# Substitutions in a minibinder against TsaE

The target was tRNA threonylcarbamoyladenosine biosynthesis protein TsaE.

Target sequence: MEEAPAAAAPHDPTETRLTVTSPEQMRELGLRLAGLLRAGDLVMLTGELGAGKTTLTRGLGEGLGVRGAVTSPTFVIARVHPSLVDGPPLVHVDAYRLSGGLDDMEDLDLDVSLPDSVIVVEWGEGKVEELTDDRLEILIHRAVGDTTDEVRHVTLTGLGDRWAKADLDSLAG

Starting binder: PSADARLFLRWVRSGSPRRRVFRDLAGQVYYLARVRSAEKVRLRLDSGIPLYVATYDVVRALDRGEWRIELA

In silico complex, binder last:
């Protein structure tokens, strides 16, 4: 018999954890993740430099069918990748040097772009949450003791009603 | 600041640059599409892809000769 919870939050986060062992697996994870994304989605990527954020984003761009190379922005803050397949564009943001908040998001047109785009923000924690309550947060960690620097632990956390029933466990290869 | 950097800063302050082109050392061309604020500008590649960059990074690239303003 299932015990009823005393008080359930209406927007409990969903979470899954994955391990990837190569940059190719990270790109493939991005490709699979694109299948869950749609216009209006905000994806926030957190991880150390070289953790795989841009590699994951390349897979996302491939899966969304967008034009242009998805590369690490050098001093480019944001890049818009139009769809080649009549789908949403991908807006790829590197927020590392941003202060965050509404002024930065307005300067980058993120507020007006979100309804018709998939927005992916590297280093977005603390900087872009005001755009929407519905977010997919992705944390990429290097594995402890990994001398080859190829193994990553990936935690995906879906926030808000958009993600409440999403099948994040389907991303496990 | 270099002559190109000073010219760019005047464009930022005027708020209405048109058909301004930058070229980097690799030959990549960037069009100045819109000044968003004193801190950020929107550029466009030949492919039509919009890019957002910090004004001070453009100033530094021009100052260092890594980018140049190209007469259209």
């Amino acid at each position: 018999m299932e015990e009823a919870p005393a008080a359930a939050a209406p927007h409990d986060p969903t979470e899954t954890r994955l391990t990837v062992t190569s940059p190719e697996q990270m790109r493939e994870l991005g490709l699979r993740l694109a299948g869950l994304l749609r216009a209006g989605d905000l994806v926030m990527l957190t991880g150390e430099l070289g953790a795989g954020k841009t590699t994951l984003t390349r897979g996302l761009g491939e899966g969304l069918g967008v034009r242009g190379a998805v590369t690490s922005p050098t001093f480019v803050i944001a890049r818009v990748h139009p769809s080649l397949v009549d789908g949403p564009p991908l807006v790829h943001v590197d927020a590392y040097r941003l202060s965050g908040g509404l002024d930065d998001m307005e300067d980058l047109d993120l507020d007006v772009s979100l309804p018709d785009s998939v927005i992916v923000v590297e280093w977005g924690e603390g900087k872009v949450e005001e755009l929407t309550d519905d977010r997919l947060e992705i944390l990429i960690h290097r594995a402890v003791g990994d001398t080859t620097d190829e193994v990553r632990h990936v935690t995906l956390t879906g926030l808000g009603d958009r993600w409440a029933k999403a099948d994040l466990d389907s991303l496990a290869g | 600041p270099s002559a190109d950097a000073r010219l760019f800063l005047r464009w930022v302050r005027s708020g209405s640059p048109r058909r301004r082109v930058f070229r980097d050392l690799a030959g990549q061309v960037y069009y100045l599409a819109r000044v968003r604020s004193a801190e950020k500008v929107r550029l466009r590649l030949d492919s039509g892809i919009p890019l957002y960059v910090a004004t001070y990074d453009v100033v530094r690239a021009l100052d260092r000769g890594e980018w140049r303003i190209e007469l259209a």

All structures and binding effects described here were computed, and none was measured.

## Tyr52His + Asp57Tyr

Binder Tyr52 paired its backbone with target Ile77 and Ala78, lay against Leu108 and hydrogen bonded to Asp109. Binder Asp57, in helix 2, touched target Phe75 and formed a salt bridge with Arg97.

Predicted binding was greatly diminished by this pair of substitutions. The candidate could not be placed reliably on the target, so no new contacts could be read, and the starting binder remained the parent sequence.

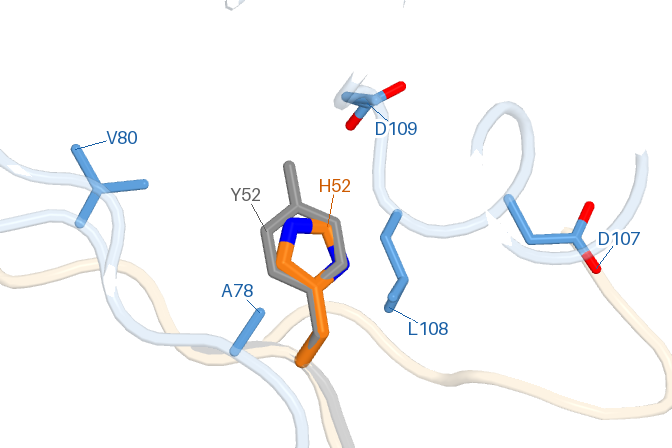
Tyr52His near target Ala78, Val80 and Asp107 to Asp109, with the old side chain gray, the new one orange and target residues blue. The close-ups each come from a single predicted structure, whose polar contacts are dashed; the text follows the consensus of the predictions, so the two can differ.

## Arg36Ser + Val53Gln

From a binder loop, Arg36 bonded to the target backbone at Glu106 and Asp107 and paired with Asp109. Binder Val53, on strand 4, rested against target Phe75 and Val76.

The thing to know about this pair is that it sharply weakened the modelled interaction. No dependable bound arrangement emerged. Losing a positive charge beside acidic residues, or putting an amide against a hydrophobic patch, could each have contributed.

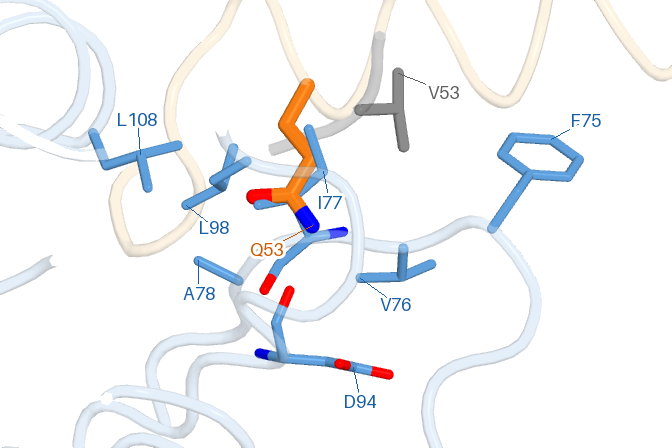
Val53Gln overlaid on the parent's pose, with target residues including Phe75, Val76 and Ile77.

## Arg36Phe + Arg42Lys + Ala54Arg

Binder Arg36 and Arg42 both formed salt bridges with target Asp109, while binder Ala54 only grazed target Ile77.

Predicted affinity after these substitutions stood below that of the parent sequence. Lys42 kept its salt bridge, but Phe36 merely leaned on target Asp107 and Asp109. Arg54 reached target Ile77 and Arg97, bringing two positive charges together. That repulsion and the lost Arg36 bonds were both plausible costs.

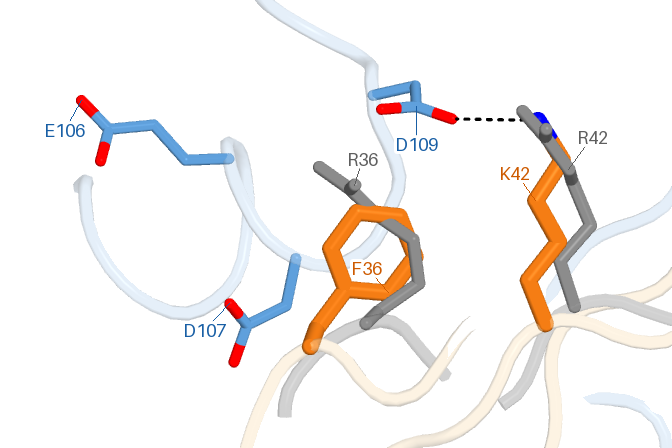
Arg36Phe + Arg42Lys beside target Glu106, Asp107 and Asp109.

## Val21Lys + Ser47Asn

Binder Val21, on strand 1, had no lasting target contact. Ser47, in a binder loop, made a backbone hydrogen bond to target Arg67.

When both substitutions were introduced, computed binding improved, and this candidate became the parent sequence. Asn47 kept the same bond and Lys21 found no partner on the target, so the contacts did not explain the gain.

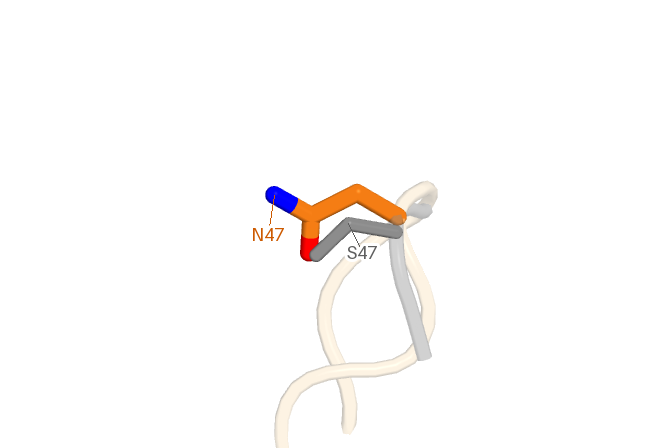
Ser47Asn, with no target residue near enough to be drawn.

## Pro50Ile

Binder Pro50, on strand 4, sat against target Val80 and shared a backbone hydrogen bond with it.

Predicted binding was enhanced by this substitution, which was carried forward. Ile50 preserved both interactions, binder Asn47 settled against target Arg67, and a close approach between binder Arg60 and target Arg97 disappeared. Isoleucine probably suited the site because it is hydrophobic and fits a strand better than proline does.

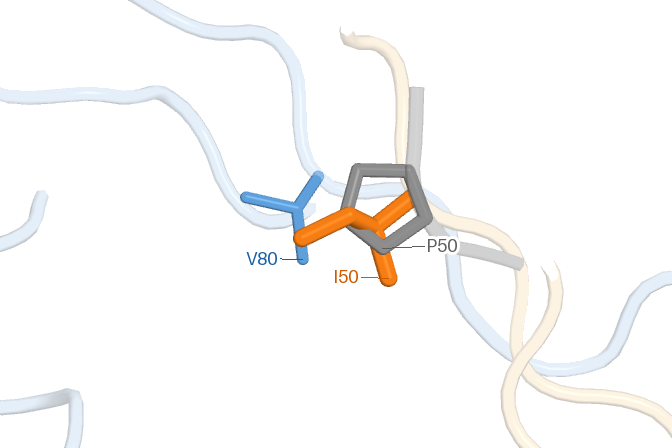
Pro50Ile beside target Val80.

## Ala61Thr

Binder Ala61, in helix 2, touched target Phe75.

The point about Ala61Thr is that it left the modelled interaction about the same. Threonine touched the same ring, suggesting room for a slightly larger side chain but little reward for it. The parent sequence kept alanine.

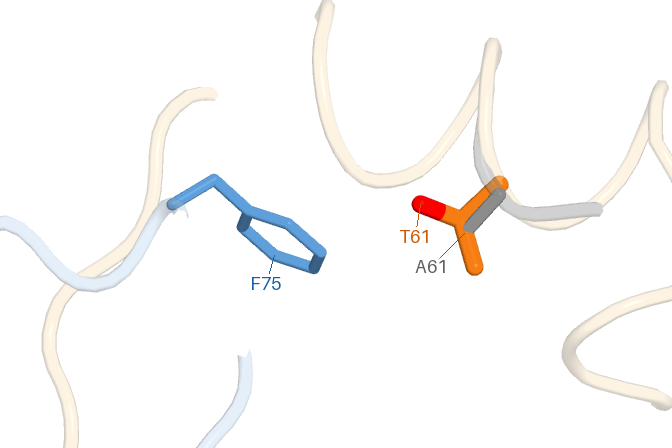
Ala61Thr beside target Phe75.

## Arg20Tyr + Tyr56Arg + Ala61Thr

In the parent sequence, neither Arg20 nor Tyr56 held a steady target contact, and Ala61 still met target Phe75.

Computed affinity after these substitutions stood above that of the parent sequence, and all three were kept. Tyr20 and Arg56 made no persistent contacts, while Thr61 stayed on target Phe75. Elsewhere, binder Val35 met target Asp107, and binder Arg36 moved its salt bridge from target Asp109 to Glu106. Since Ala61Thr alone had been neutral, the gain likely needed at least one of the other two, perhaps acting indirectly.

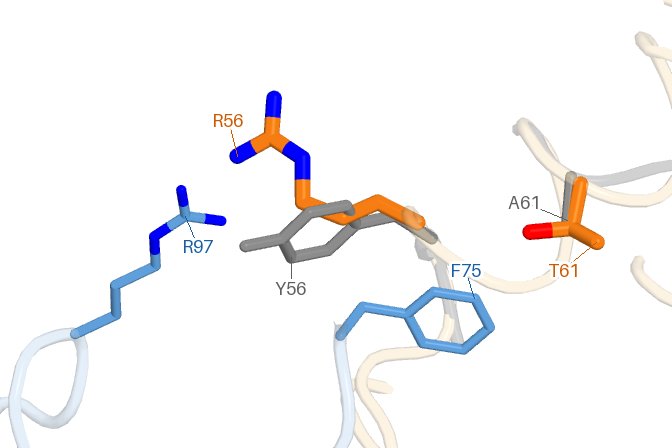
Ala61Thr + Tyr56Arg with target Phe75 and Arg97.

## Tyr30Met

Binder Tyr30, on strand 2, lay against target Pro73.

With methionine introduced there, predicted binding weakened. Met30 did not hold the contact, binder Val35 left target Asp107, and binder Arg36 swung back to target Asp109. Aromatic rings stack well on proline, which a flexible methionine probably could not imitate.

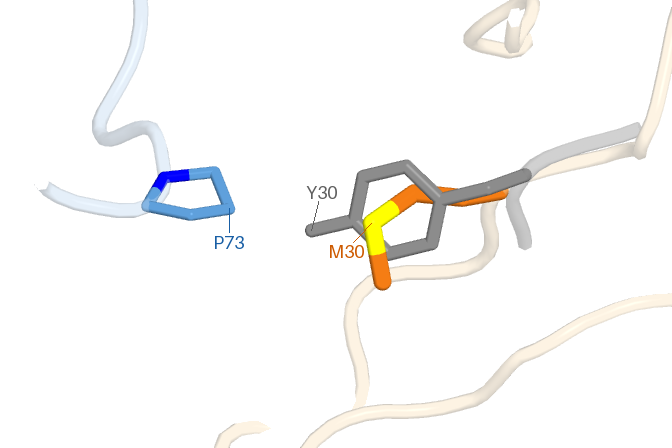
Tyr30Met beside target Pro73.

## Ile50Asp + Thr61Tyr

Binder Ile50 and Thr61 each faced a hydrophobic target residue, Val80 and Phe75 respectively.

Modelled binding was severely diminished by this pair. Both new residues kept those partners, and the backbone bond at position 50 survived, though binder Val35 and Arg36 lost their holds on target Asp107 and Glu106. A carboxylate against valine may have been costly to strip of water, or tyrosine may have been too bulky.

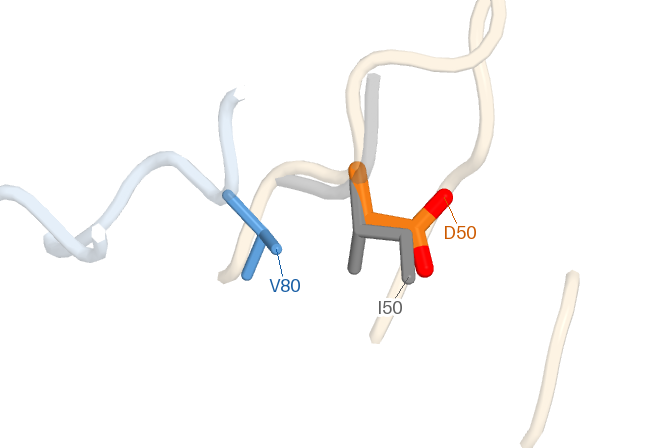
Ile50Asp beside target Val80.

## Lys40Arg + Thr55Ser + Thr61Asp

Binder Lys40, on strand 3, lay along target Ile77 and Leu108 and formed salt bridges with Asp104 and Asp107. Binder Thr55 had no regular target partner, and Thr61 touched target Phe75.

What matters about this trio is that it greatly weakened the predicted interaction. Arg40 retained both salt bridges but lost target Leu108, while Asp61 left target Phe75 for a hydrogen bond to Thr74. Reduced hydrophobic packing was a likely cause, though no single substitution could be blamed.

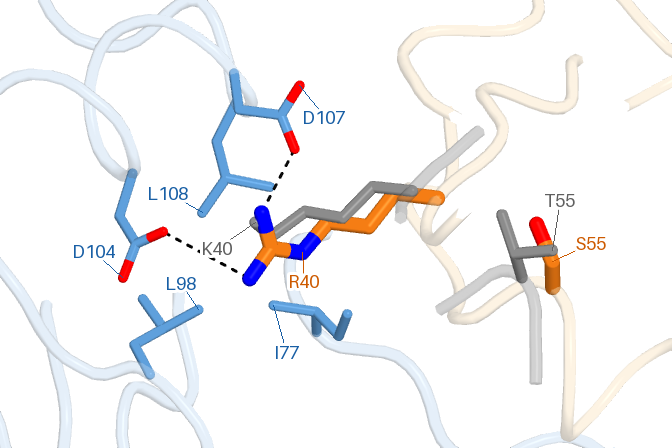
Lys40Arg + Thr55Ser with target Ile77, Leu98, Asp104, Asp107 and Leu108.

## Tyr30Thr + Arg42Pro + Asp57Glu

Binder Tyr30 and Asp57 contacted target Pro73 and Phe75 respectively. By now, binder Arg42 only brushed target Asp109.

Expected affinity after these substitutions stood far below that of the parent sequence. None of the new residues kept a stable target contact, and binder Ser37 lost its backbone bond to target Asp107. Besides the missing packing, proline may have distorted strand 3.

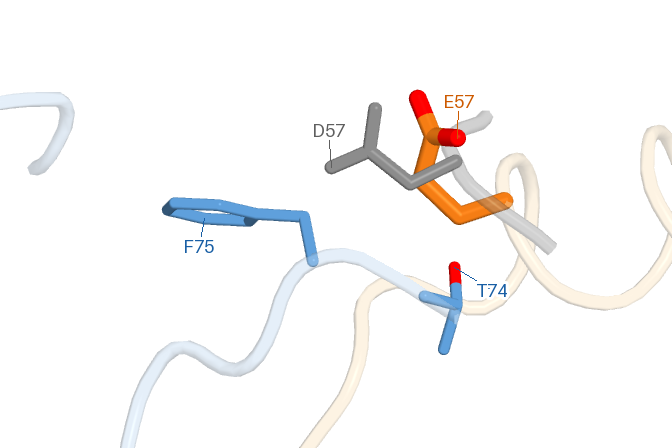
Asp57Glu near target Thr74 and Phe75.

## Val35Ala + Asp57Asn

Binder Val35 rested on target Asp107, and binder Asp57 on target Phe75.

When this pair was introduced, computed binding stayed about the same, and the parent sequence was retained. Ala35 hardly reached its partner, while Asn57 kept the ring contact. Binder Arg36 exchanged target Glu106 for Asp109 and Asp111. Position 57 apparently did not need a negative charge.

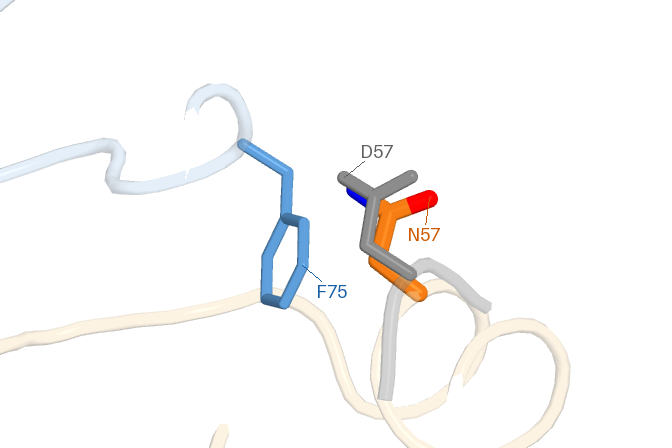
Asp57Asn beside target Phe75.

## Lys40Val + Asn47Phe

Binder Lys40 linked target Asp104 and Asp107 while covering Ile77 and Leu108. Binder Asn47 touched target Arg67 and made a backbone bond to it.

Predicted binding was diminished by these substitutions. Val40 touched only target Asp107, with no salt bridges, and Phe47 stayed against target Arg67 without the hydrogen bond. Either loss could have accounted for the decline.

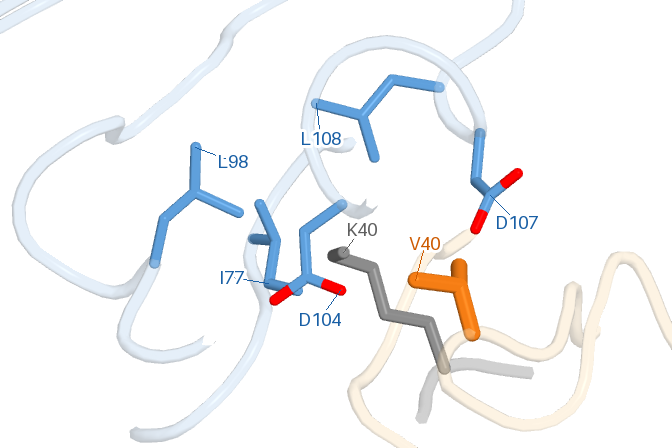
Lys40Val with target Ile77, Leu98, Asp104, Asp107 and Leu108.

## Arg42Lys + Asn47Glu + Tyr52Ile

Binder Arg42 skimmed target Asp109, and binder Asn47 held target Arg67. Binder Tyr52 covered target Ala78 and Leu108 and both touched and hydrogen bonded to Asp109.

The thing to note about this combination is that it weakened the modelled interaction. Lys42 gained a salt bridge to target Asp109, and Glu47 preserved the existing contacts. Ile52 kept the backbone pairing but no longer reached target Asp109, making the missing tyrosine ring and hydroxyl a reasonable suspect.

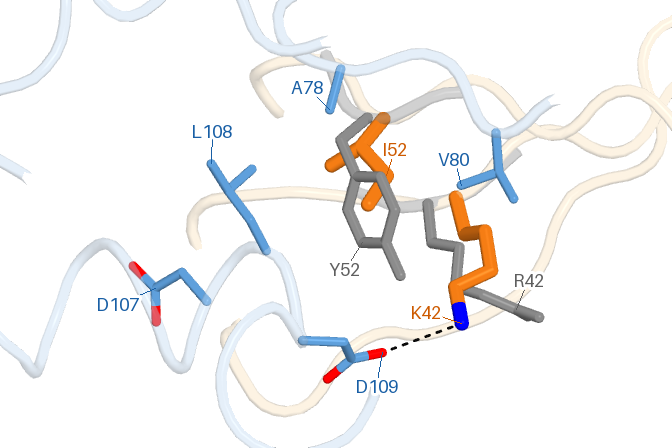
Tyr52Ile + Arg42Lys with target Ala78, Val80 and Asp107 to Asp109.

## Lys40His + Arg42Leu + Ile50Val

Binder Lys40 paired with target Asp104 and Asp107, binder Arg42 lay at the edge of target Asp109, and binder Ile50 met target Val80.

Predicted affinity for this candidate stood below that of the parent sequence. His40 hydrogen bonded to target Asp107 but lost both salt bridges and the contacts with Ile77 and Leu108. Leu42 had no steady partner, and Val50 kept the contacts of isoleucine. The shorter, mostly neutral histidine seemed the likeliest cost.

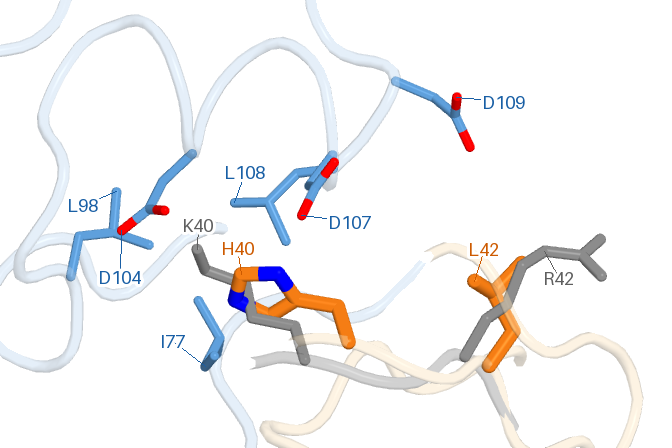
Lys40His + Arg42Leu with target residues including Ile77, Asp104, Asp107 and Asp109.

## The resulting binder and what the predictions favored

The best design carried Arg20Tyr + Val21Lys + Ser47Asn + Pro50Ile + Tyr56Arg + Ala61Thr. It was predicted to bind far better than the starting binder, with a confidently modelled interface.

Final sequence: PSADARLFLRWVRSGSPRRYKFRDLAGQVYYLARVRSAEKVRLRLDNGIILYVATRDVVRTLDRGEWRIELA

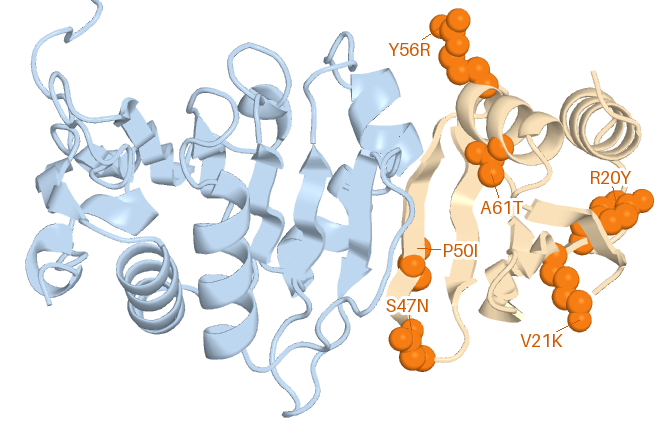
The final complex, with the target pale blue, the binder pale orange and side chains changed from the start as orange spheres.

The predictions favored a binder whose strand 4 paired with the target backbone at Ile77, Ala78 and Val80, with largely hydrophobic side chains at binder positions 49 to 53. Isoleucine beat proline at 50, and tyrosine at 52 added a hydrogen bond to target Asp109.

Facing the target's acidic stretch from Asp104 to Asp109, they favored binder Lys40, which combined charge pairing with hydrophobic packing, and Arg36, whose acidic partner varied. Every candidate replacing Arg36, Lys40 or Tyr52 fared worse, although each carried other substitutions too.

Around target Pro73 and Phe75, the favored binder used aromatic Tyr30 and Trp67, with aspartate or asparagine at 57 and a small alanine or threonine at 61. The predictions argued directly against methionine at 30. Less certainly, because these came in combinations, they argued against acids at 50 or 61, larger residues at 57 or 61, glutamine at 53, proline at 42 and arginine at 54.